# A nanobody against a PilZ domain-containing protein

## The starting design and its pose

The starting design was a 118-residue nanobody (VHH) directed at a PilZ domain-containing protein from Alphaproteobacteria. All structures and binding effects described here were predicted by computation, not measured.

Target sequence: MTTSSVKKGAEKIQSIREGLSYMRAHKRRTVVWPATFYVANFEFSSTLYDISLSGIRIKLPLPLANGTEASVKIRNKVQLKARVVWHAGEFLGLQFIDDADEVRDALGDMATGLY

Starting nanobody: QVQLVETGGGLVQPGGSLKLSCAASGSLSSFMLMGWYRQAPGKQRELVATMFSNGYTNSEDSVKGRFTISRDNAKNTVYLQMNSLKPEDTAVYYCNAHPRANLDVSYWGQGTQVTVSS

Computed backbone of the complex, before any changes:
Amino acid sequence: MTTSSVKKGAEKIQSIREGLSYMRAHKRRTVVWPATFYVANFEFSSTLYDISLSGIRIKLPLPLANGTEASVKIRNKVQLKARVVWHAGEFLGLQFIDDADEVRDALGDMATGLY
Amino acid sequence: QVQLVETGGGLVQPGGSLKLSCAASGSLSSFMLMGWYRQAPGKQRELVATMFSNGYTNSEDSVKGRFTISRDNAKNTVYLQMNSLKPEDTAVYYCNAHPRANLDVSYWGQGTQVTVSS
């Protein structure tokens, strides 16, 4: 094991601690749900692949700059405002604009198991 | 079977300006999204700026305020106005377009070299 590997281990442990604290309010679930993505007055059909109270990952090959504001309608039931926080290949990572409590209330039954 | 042709690259001094053009072989209305990417030697291709068919634009922070994407629908051409150029803007610049009919499909031009050097 190299010095680089030990340093990566320490950074990973700190990242895990921060993620675990965040995850107690923002546990993630893997799903395969239909979603409609709204940006620039257009709508796009997409598929949601994971969800937490803080954000989602959708499959949509749109190269959007980070910080782009949008909204997403999940399972044709609830529409939430979101912001692009990363894009890679055919995926977008979106962060909800509303607080975790507001997101939980909006998702209703879909928030089962999310904290 | 869409062809995109970039022009306007060249050698320019730091602080200078260039305007890149991307001429499409068909109507720009056939695309949902068009944009510019760049790739410096040994680096991954990175997004620079994009434009939706309705004129909505977005750009990466590293070029905001310096680069402006625009279009001329009559000429089927998308532009990248580059001001206040820096050596780190040196790259091959590529035009990219996504059809309305299938966003999974994209078309790329051959690229145009921009070199910012004294």

Residues are numbered sequentially along each chain, not by an antibody scheme.

The nanobody lay across a largely hydrophobic surface. Its CDR2 residue Phe52 contacted target Val39, Ala40, Phe42, Phe44 and Leu64. Nearby, binder Asn54 hydrogen-bonded to the backbone of target Ala40 and rested against Phe42, while binder Tyr56 touched Ala40. Binder Met32 in CDR1 met both target phenylalanines, and Leu103 in CDR3 met Phe44. The target loop from Leu62 to Ala65 was covered by binder Leu33, His98 and the framework residues Tyr37, Leu47 and Glu60.

Each mutant was made from the running best and compared with it.

## CDR2 and the target's Ala40 loop

The mutant p.Phe52Trp + p.Asn54Tyr was predicted to bind much more weakly. It had no reliable pose, so its contacts could not be read. Both side chains grew, which may have crowded the area around target Phe42, and tyrosine lacks the amide that had bonded to target Ala40.

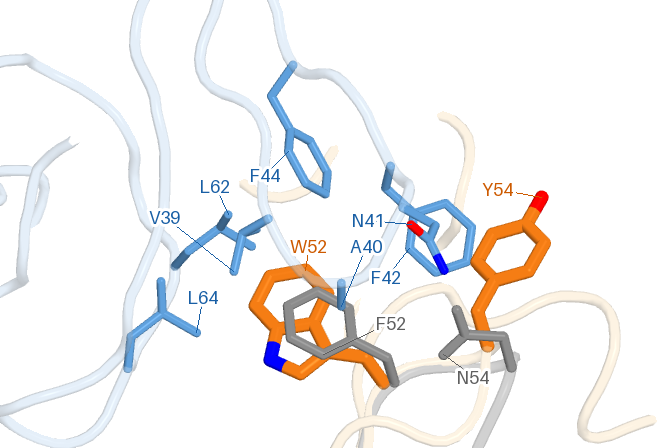
Binder p.Phe52Trp + p.Asn54Tyr laid onto the earlier pose near target Ala40, Phe42 and Phe44, with old side chains gray, new ones orange and target residues blue. Throughout, dashed lines are the polar contacts of just the one model drawn; the description keeps to bonds found in a majority of the models.

With p.Thr50Val + p.Asn54Met, the modelled interface deteriorated sharply. Again no dependable pose emerged. Binder Thr50 had only grazed target Pro63, so suspicion fell more on methionine, which cannot reproduce the hydrogen bond of Asn54, although the two substitutions were not separated.

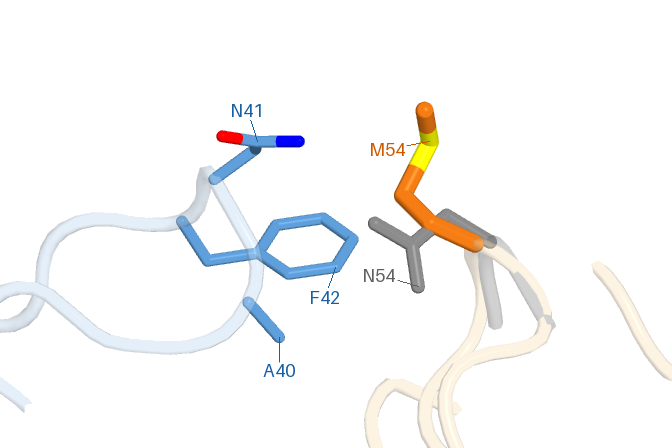
Binder p.Asn54Met laid onto the earlier pose beside target Ala40, Asn41 and Phe42.

## The charged edge and the hydrophobic centre

The single substitution p.Asp104Arg was predicted to strengthen binding. The CDR3 aspartate had hardly reached target Pro61, whereas arginine lay against that proline and formed a salt bridge with target Glu90. These gains apparently outweighed the like charge of target Lys59 nearby. This mutant became the running best.

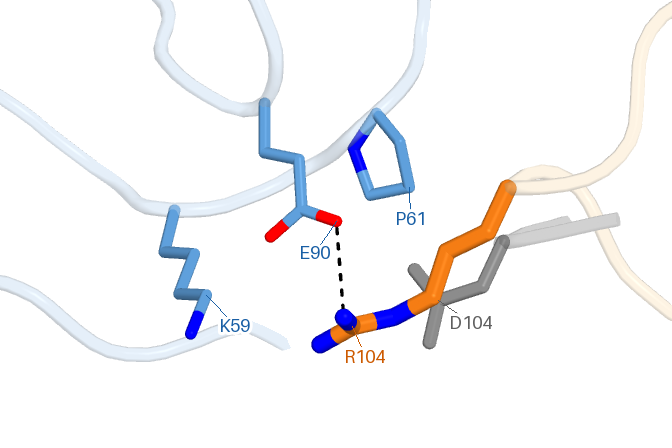
Binder p.Asp104Arg with target Lys59, Pro61 and Glu90.

Predicted affinity decreased greatly with p.Phe52Gln + p.Leu103Pro. The mutant could not be placed with confidence. Binder Phe52 and Leu103 had both covered target Phe44 and Leu62. A polar glutamine plausibly suited that surface poorly, while proline would have shortened the side chain and constrained CDR3.

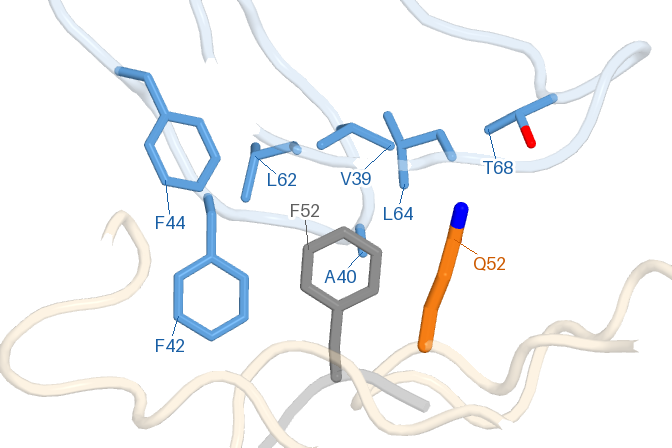
Binder p.Phe52Gln near target Val39, Phe42, Phe44 and Leu64.

The pair p.Phe52Leu + p.Tyr56Phe was predicted to bind more tightly. Binder Leu52 kept target Val39, Phe42 and Leu64 but gave up Ala40, Phe44 and Leu62. Binder Phe56, lacking the hydroxyl, stayed on target Ala40 and added Thr68. Elsewhere, binder Glu60 gained contact with target Asn66, and binder Arg104 packed against target Glu90. The smaller side chains may have let the nanobody settle better, but neither could be credited alone. Both were carried forward.

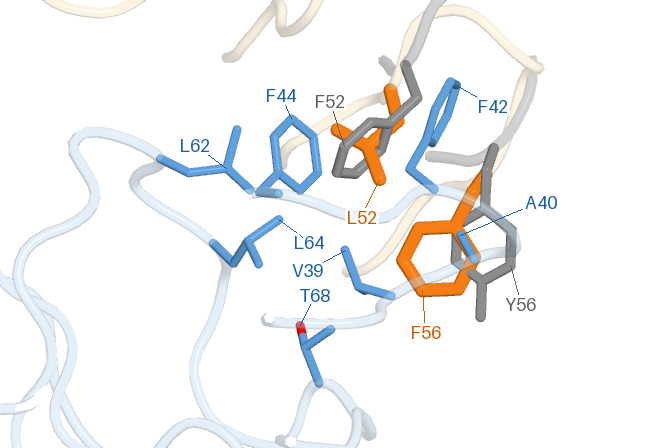
Binder p.Phe52Leu + p.Tyr56Phe among target Val39, Ala40, Phe42, Leu64 and Thr68.

In CDR3, p.Val105Ile was predicted to be neutral. Neither side chain made lasting contact with the target, and the loss of contact between binder Leu52 and target Leu64 had no evident cost. The running best was unchanged.

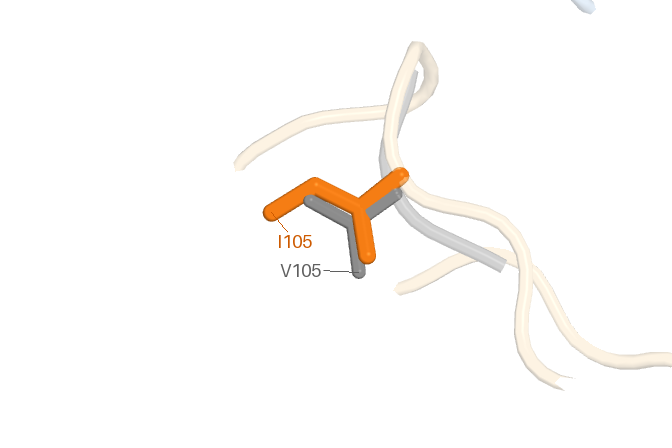
Binder p.Val105Ile, with no target residue close enough to be drawn.

The combination p.Leu52Tyr + p.Ser59Gly was predicted to be strongly deleterious. Binder Tyr52 kept target Phe42 and Leu64 and hydrogen-bonded to the Pro63 backbone, but left Val39. Binder position 59 remained peripheral. Other contacts shifted: binder Leu47 gained target Pro63 and binder Asn58 bonded to the Ala65 backbone, while binder Leu33, Phe56 and Glu60 lost target Leu62, Thr68 and Asn66, respectively. The new hydrogen bonds apparently did not repay the disturbed packing.

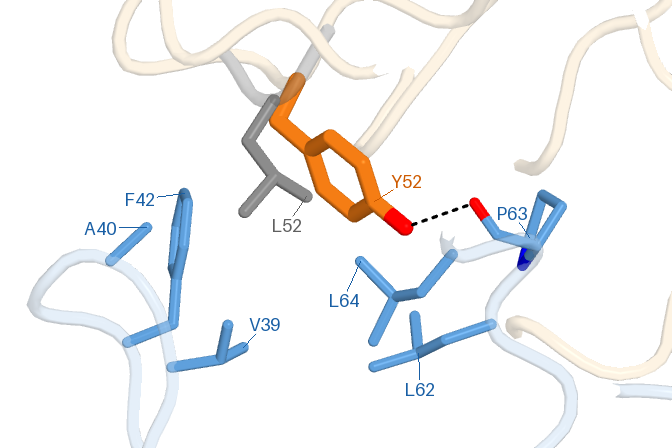
Binder p.Leu52Tyr near target Val39, Phe42, Pro63 and Leu64.

## CDR3 along target Pro61 and Glu90

The mutant p.Asn58Gly + p.Leu103Ile + p.Arg104Asn was predicted to bind more weakly. Glycine removed binder Asn58's hydrogen bond to target Thr68 and most of its contact with Ala65. Binder Ile103 kept target Phe44 but exchanged Leu62 for Pro61, and neutral Asn104 lost the salt bridge. Binder Leu47 also left target Leu64. Any of these losses could have outweighed a new hydrogen bond from binder Glu60 to target Asn66.

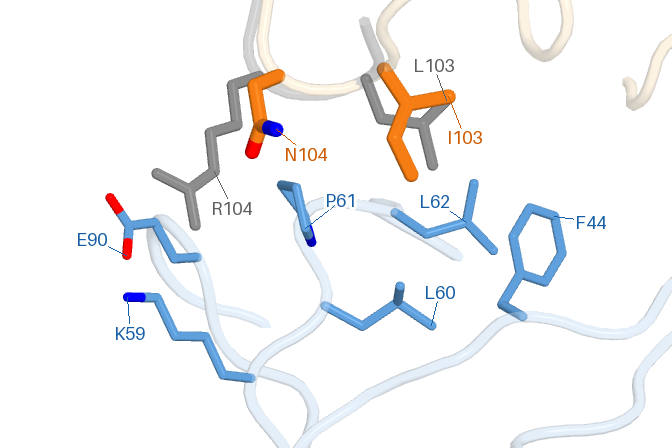
Binder p.Leu103Ile + p.Arg104Asn near target Phe44, Pro61, Leu62 and Glu90.

The modelled interface also deteriorated with p.Ser53Arg + p.Leu103Asp + p.Arg104His. Binder position 53 still only brushed target Phe42. The charged Asp103 withdrew from target Phe44 and Leu62, where binder Ala101 moved in and may have partly compensated. Binder His104 touched target Glu90 without a salt bridge, and binder Leu47 again lost target Leu64.

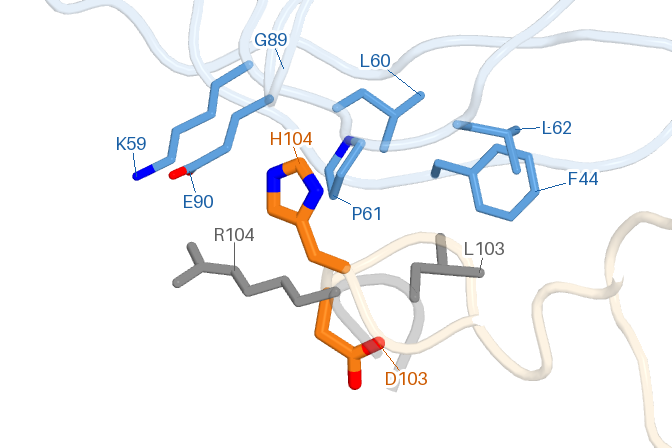
Binder p.Leu103Asp + p.Arg104His near target Phe44, Pro61, Leu62 and Glu90.

The reversion p.Arg104Asp was predicted to weaken binding severely. It removed the salt bridge and the packing on target Pro61, and placed a negative charge beside target Glu90. Binder Leu52 also lost target Leu64. As a lone substitution, it supported the inference that this edge of the target preferred a long, positive side chain to a short, acidic one.

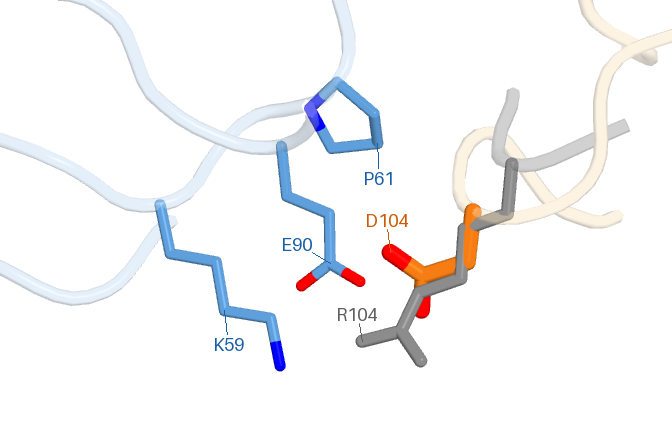
Binder p.Arg104Asp with target Lys59, Pro61 and Glu90.

Predicted affinity increased with p.Pro99Asp + p.Arg100Lys + p.Val105Ile. None of these binder positions held a stable target contact before or after, so contacts did not explain the gain. Since p.Val105Ile alone had been neutral, the other substitutions or the combination may have altered the shape of CDR3. All three entered the running best.

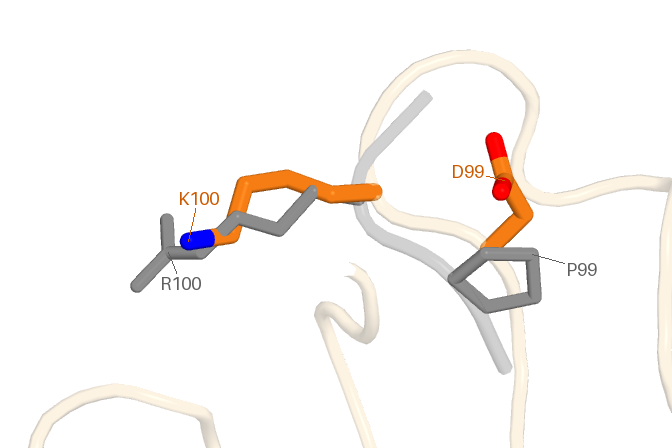
Binder p.Pro99Asp + p.Arg100Lys, with no target residue near enough to be shown.

## Around target Phe42 and Pro63

The pair p.Leu52Gln + p.Arg104Lys was predicted to be highly deleterious. No trustworthy pose was found. Lysine preserved the positive charge, whereas glutamine replaced the hydrophobic binder residue on target Phe42. That made position 52 the likelier cause, though this was not isolated.

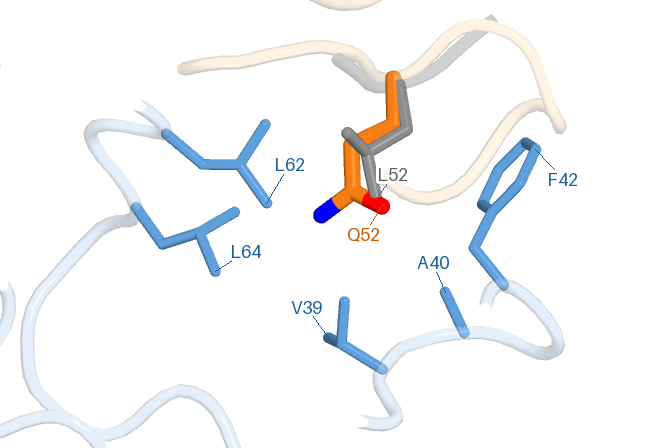
Binder p.Leu52Gln laid onto the earlier pose near target Val39, Phe42 and Leu64.

With p.Leu33Tyr + p.Asn58Phe + p.His98Phe, predicted affinity decreased steeply. The pose was too uncertain to interpret. Binder Leu33 and His98 had both rested on target Pro63, where larger rings may not have fitted, and phenylalanine could not retain binder Asn58's hydrogen bond to target Thr68.

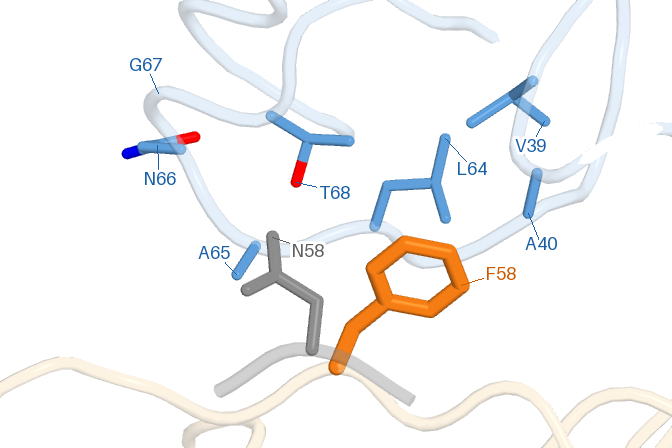
Binder p.Asn58Phe near target Ala65, Asn66 and Thr68.

The CDR2 mutant p.Leu52Ser + p.Asn54Tyr + p.Phe56Ile was predicted to bind far more weakly. It too lacked a credible pose. It altered the binder side chains that had gripped target Ala40, Phe42 and Thr68, probably sacrificing hydrophobic cover and the backbone hydrogen bond together.

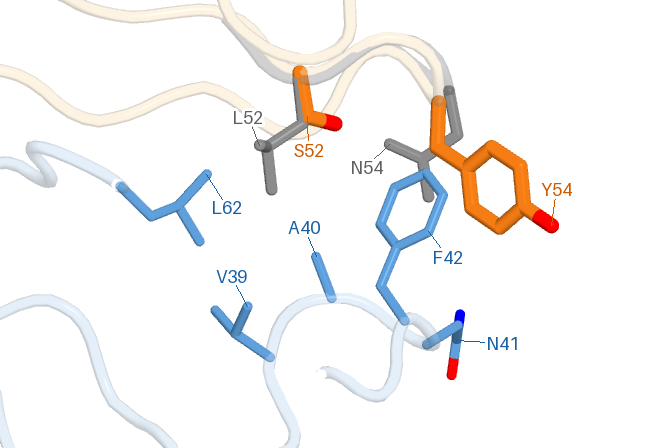
Binder p.Leu52Ser + p.Asn54Tyr laid onto the earlier pose near target Val39, Ala40 and Phe42.

On its own, p.Asn54Lys was predicted to weaken binding greatly. Binder Lys54 still lay against target Phe42, but the hydrogen bond to the Ala40 backbone was gone, and a new contact between binder Phe56 and target Val39 did not compensate. Together with the tyrosine and methionine mutants, this suggested that the site needed asparagine's short amide.

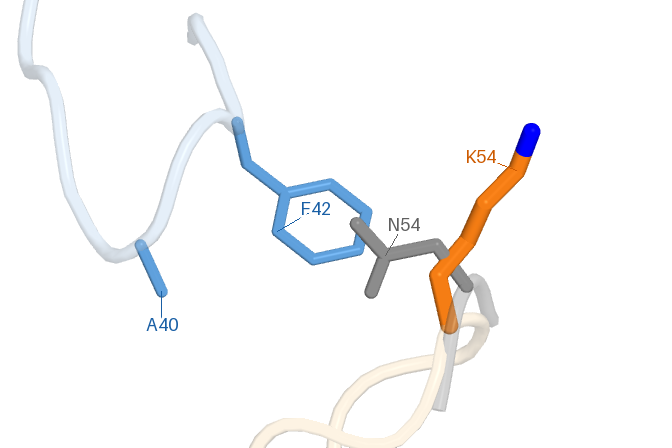
Binder p.Asn54Lys beside target Ala40 and Phe42.

## Across the CDR2 and CDR3 footprint

The modelled interface deteriorated badly with p.Ser53Trp + p.Leu103Tyr. No convincing pose remained. Binder Leu103 had fitted against target Phe44, Pro61 and Leu62, and Ser53 had just skimmed target Phe42. Either bulky replacement could have held the surfaces apart.

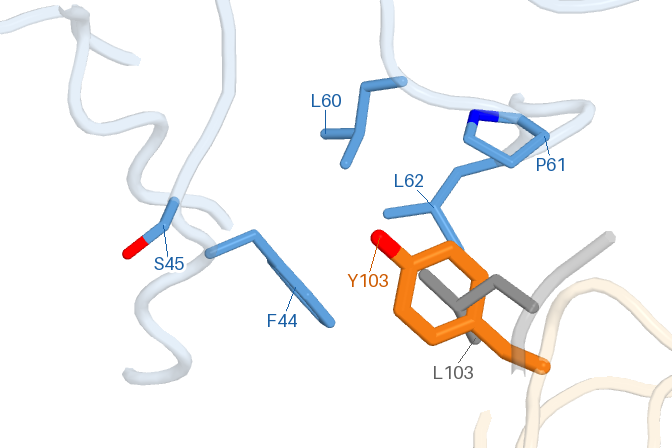
Binder p.Leu103Tyr near target Phe44, Pro61 and Leu62.

Restoring starting residues through p.Leu52Phe + p.Phe56Tyr + p.Arg104Asp was predicted to be strongly deleterious. Binder Phe52 recovered its broad hydrophobic footprint, Tyr56 traded target Thr68 for a hydrogen bond to Asn41, and Tyr37 regained target Pro63. However, binder Asp104 faced the like charge of target Glu90, while binder Asn58 and Leu103 lost target Ala65 and Pro61, respectively. Because p.Arg104Asp alone had caused a large predicted loss, this said little about the CDR2 pair.

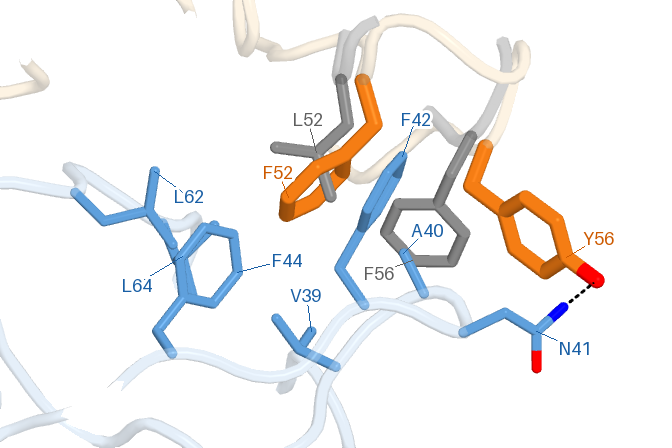
Binder p.Leu52Phe + p.Phe56Tyr among target Val39, Ala40, Asn41, Phe42 and Phe44.

The mutant p.His98Lys + p.Leu103Val + p.Arg104Lys was predicted to bind much more weakly. Binder Lys104 kept the salt bridge, and Lys98 stayed on target Pro63 while adding a hydrogen bond to the Pro61 backbone. Yet the shorter Val103 lost target Phe44 and Leu62, and binder Leu33, Leu47 and Phe56 lost target Pro63, Leu64 and Thr68, respectively. Polar contacts seemed unable to replace this packing.

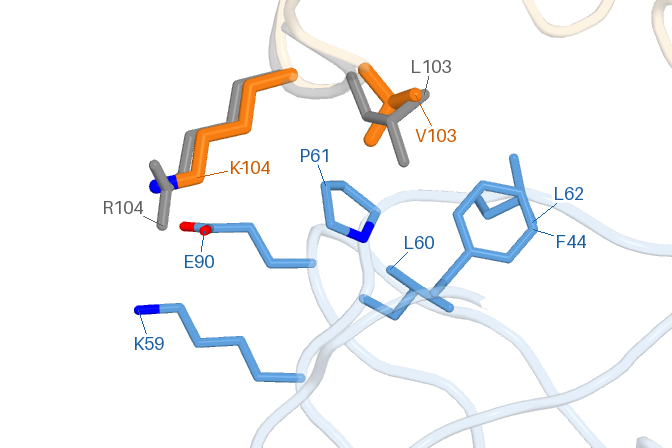
Binder p.Leu103Val + p.Arg104Lys near target Phe44, Pro61, Leu62 and Glu90.

Predicted affinity decreased with p.Ser59Asp. Both binder side chains only grazed target Ala65, so the contacts offered no explanation. A further negative charge beside binder Glu60 and Asp61 may have been unfavourable.

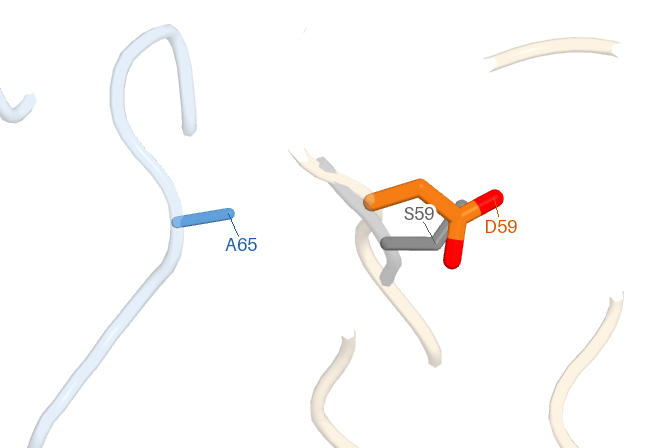
Binder p.Ser59Asp beside target Ala65.

## The resulting design

The overall best carried p.Phe52Leu + p.Tyr56Phe + p.Pro99Asp + p.Arg100Lys + p.Asp104Arg + p.Val105Ile. It was predicted to bind far more tightly than the starting design, with a confidently modelled interface.

Final nanobody: QVQLVETGGGLVQPGGSLKLSCAASGSLSSFMLMGWYRQAPGKQRELVATMLSNGFTNSEDSVKGRFTISRDNAKNTVYLQMNSLKPEDTAVYYCNAHDKANLRISYWGQGTQVTVSS

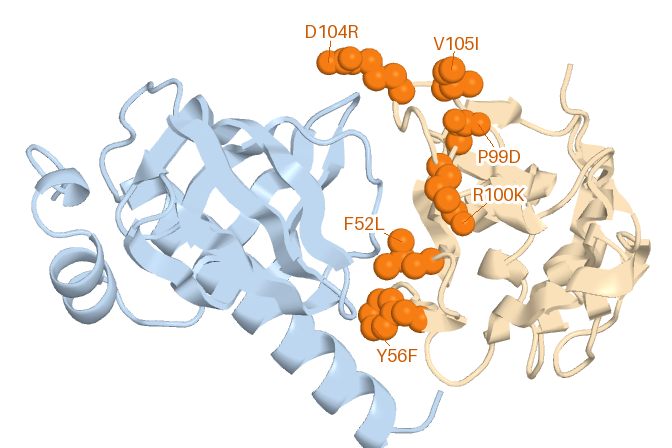
The whole final complex, with the target pale blue, the binder pale orange and side chains that differ from the start as orange spheres.

## What this target wants from a binder

The predictions favoured close hydrophobic cover of target Phe42, Phe44 and the Pro61–Ala65 loop, supplied by binder Met32, Leu33, Leu47, Leu52, His98 and Leu103. Leucine at 52 did best, paired with phenylalanine at 56 on target Ala40 and Thr68. Leucine also did best at 103. Mutants with polar or oversized residues at 52, or any replacement at 103, fared worse, although all carried other substitutions.

Around that centre, the best-supported preferences were binder Asn54, bonded to the target Ala40 backbone, and binder Arg104, paired with target Glu90. Binder Asn58 and Glu60 added hydrogen bonds to target Thr68 and Asn66, with less evidence for their individual worth. Binder Asp99, Lys100 and Ile105 were favoured as a set, without direct contacts.

The predictions argued against replacing binder Asn54, placing aspartate at binder positions 59 or 104, or gaining a hydrogen bond at the expense of hydrophobic packing.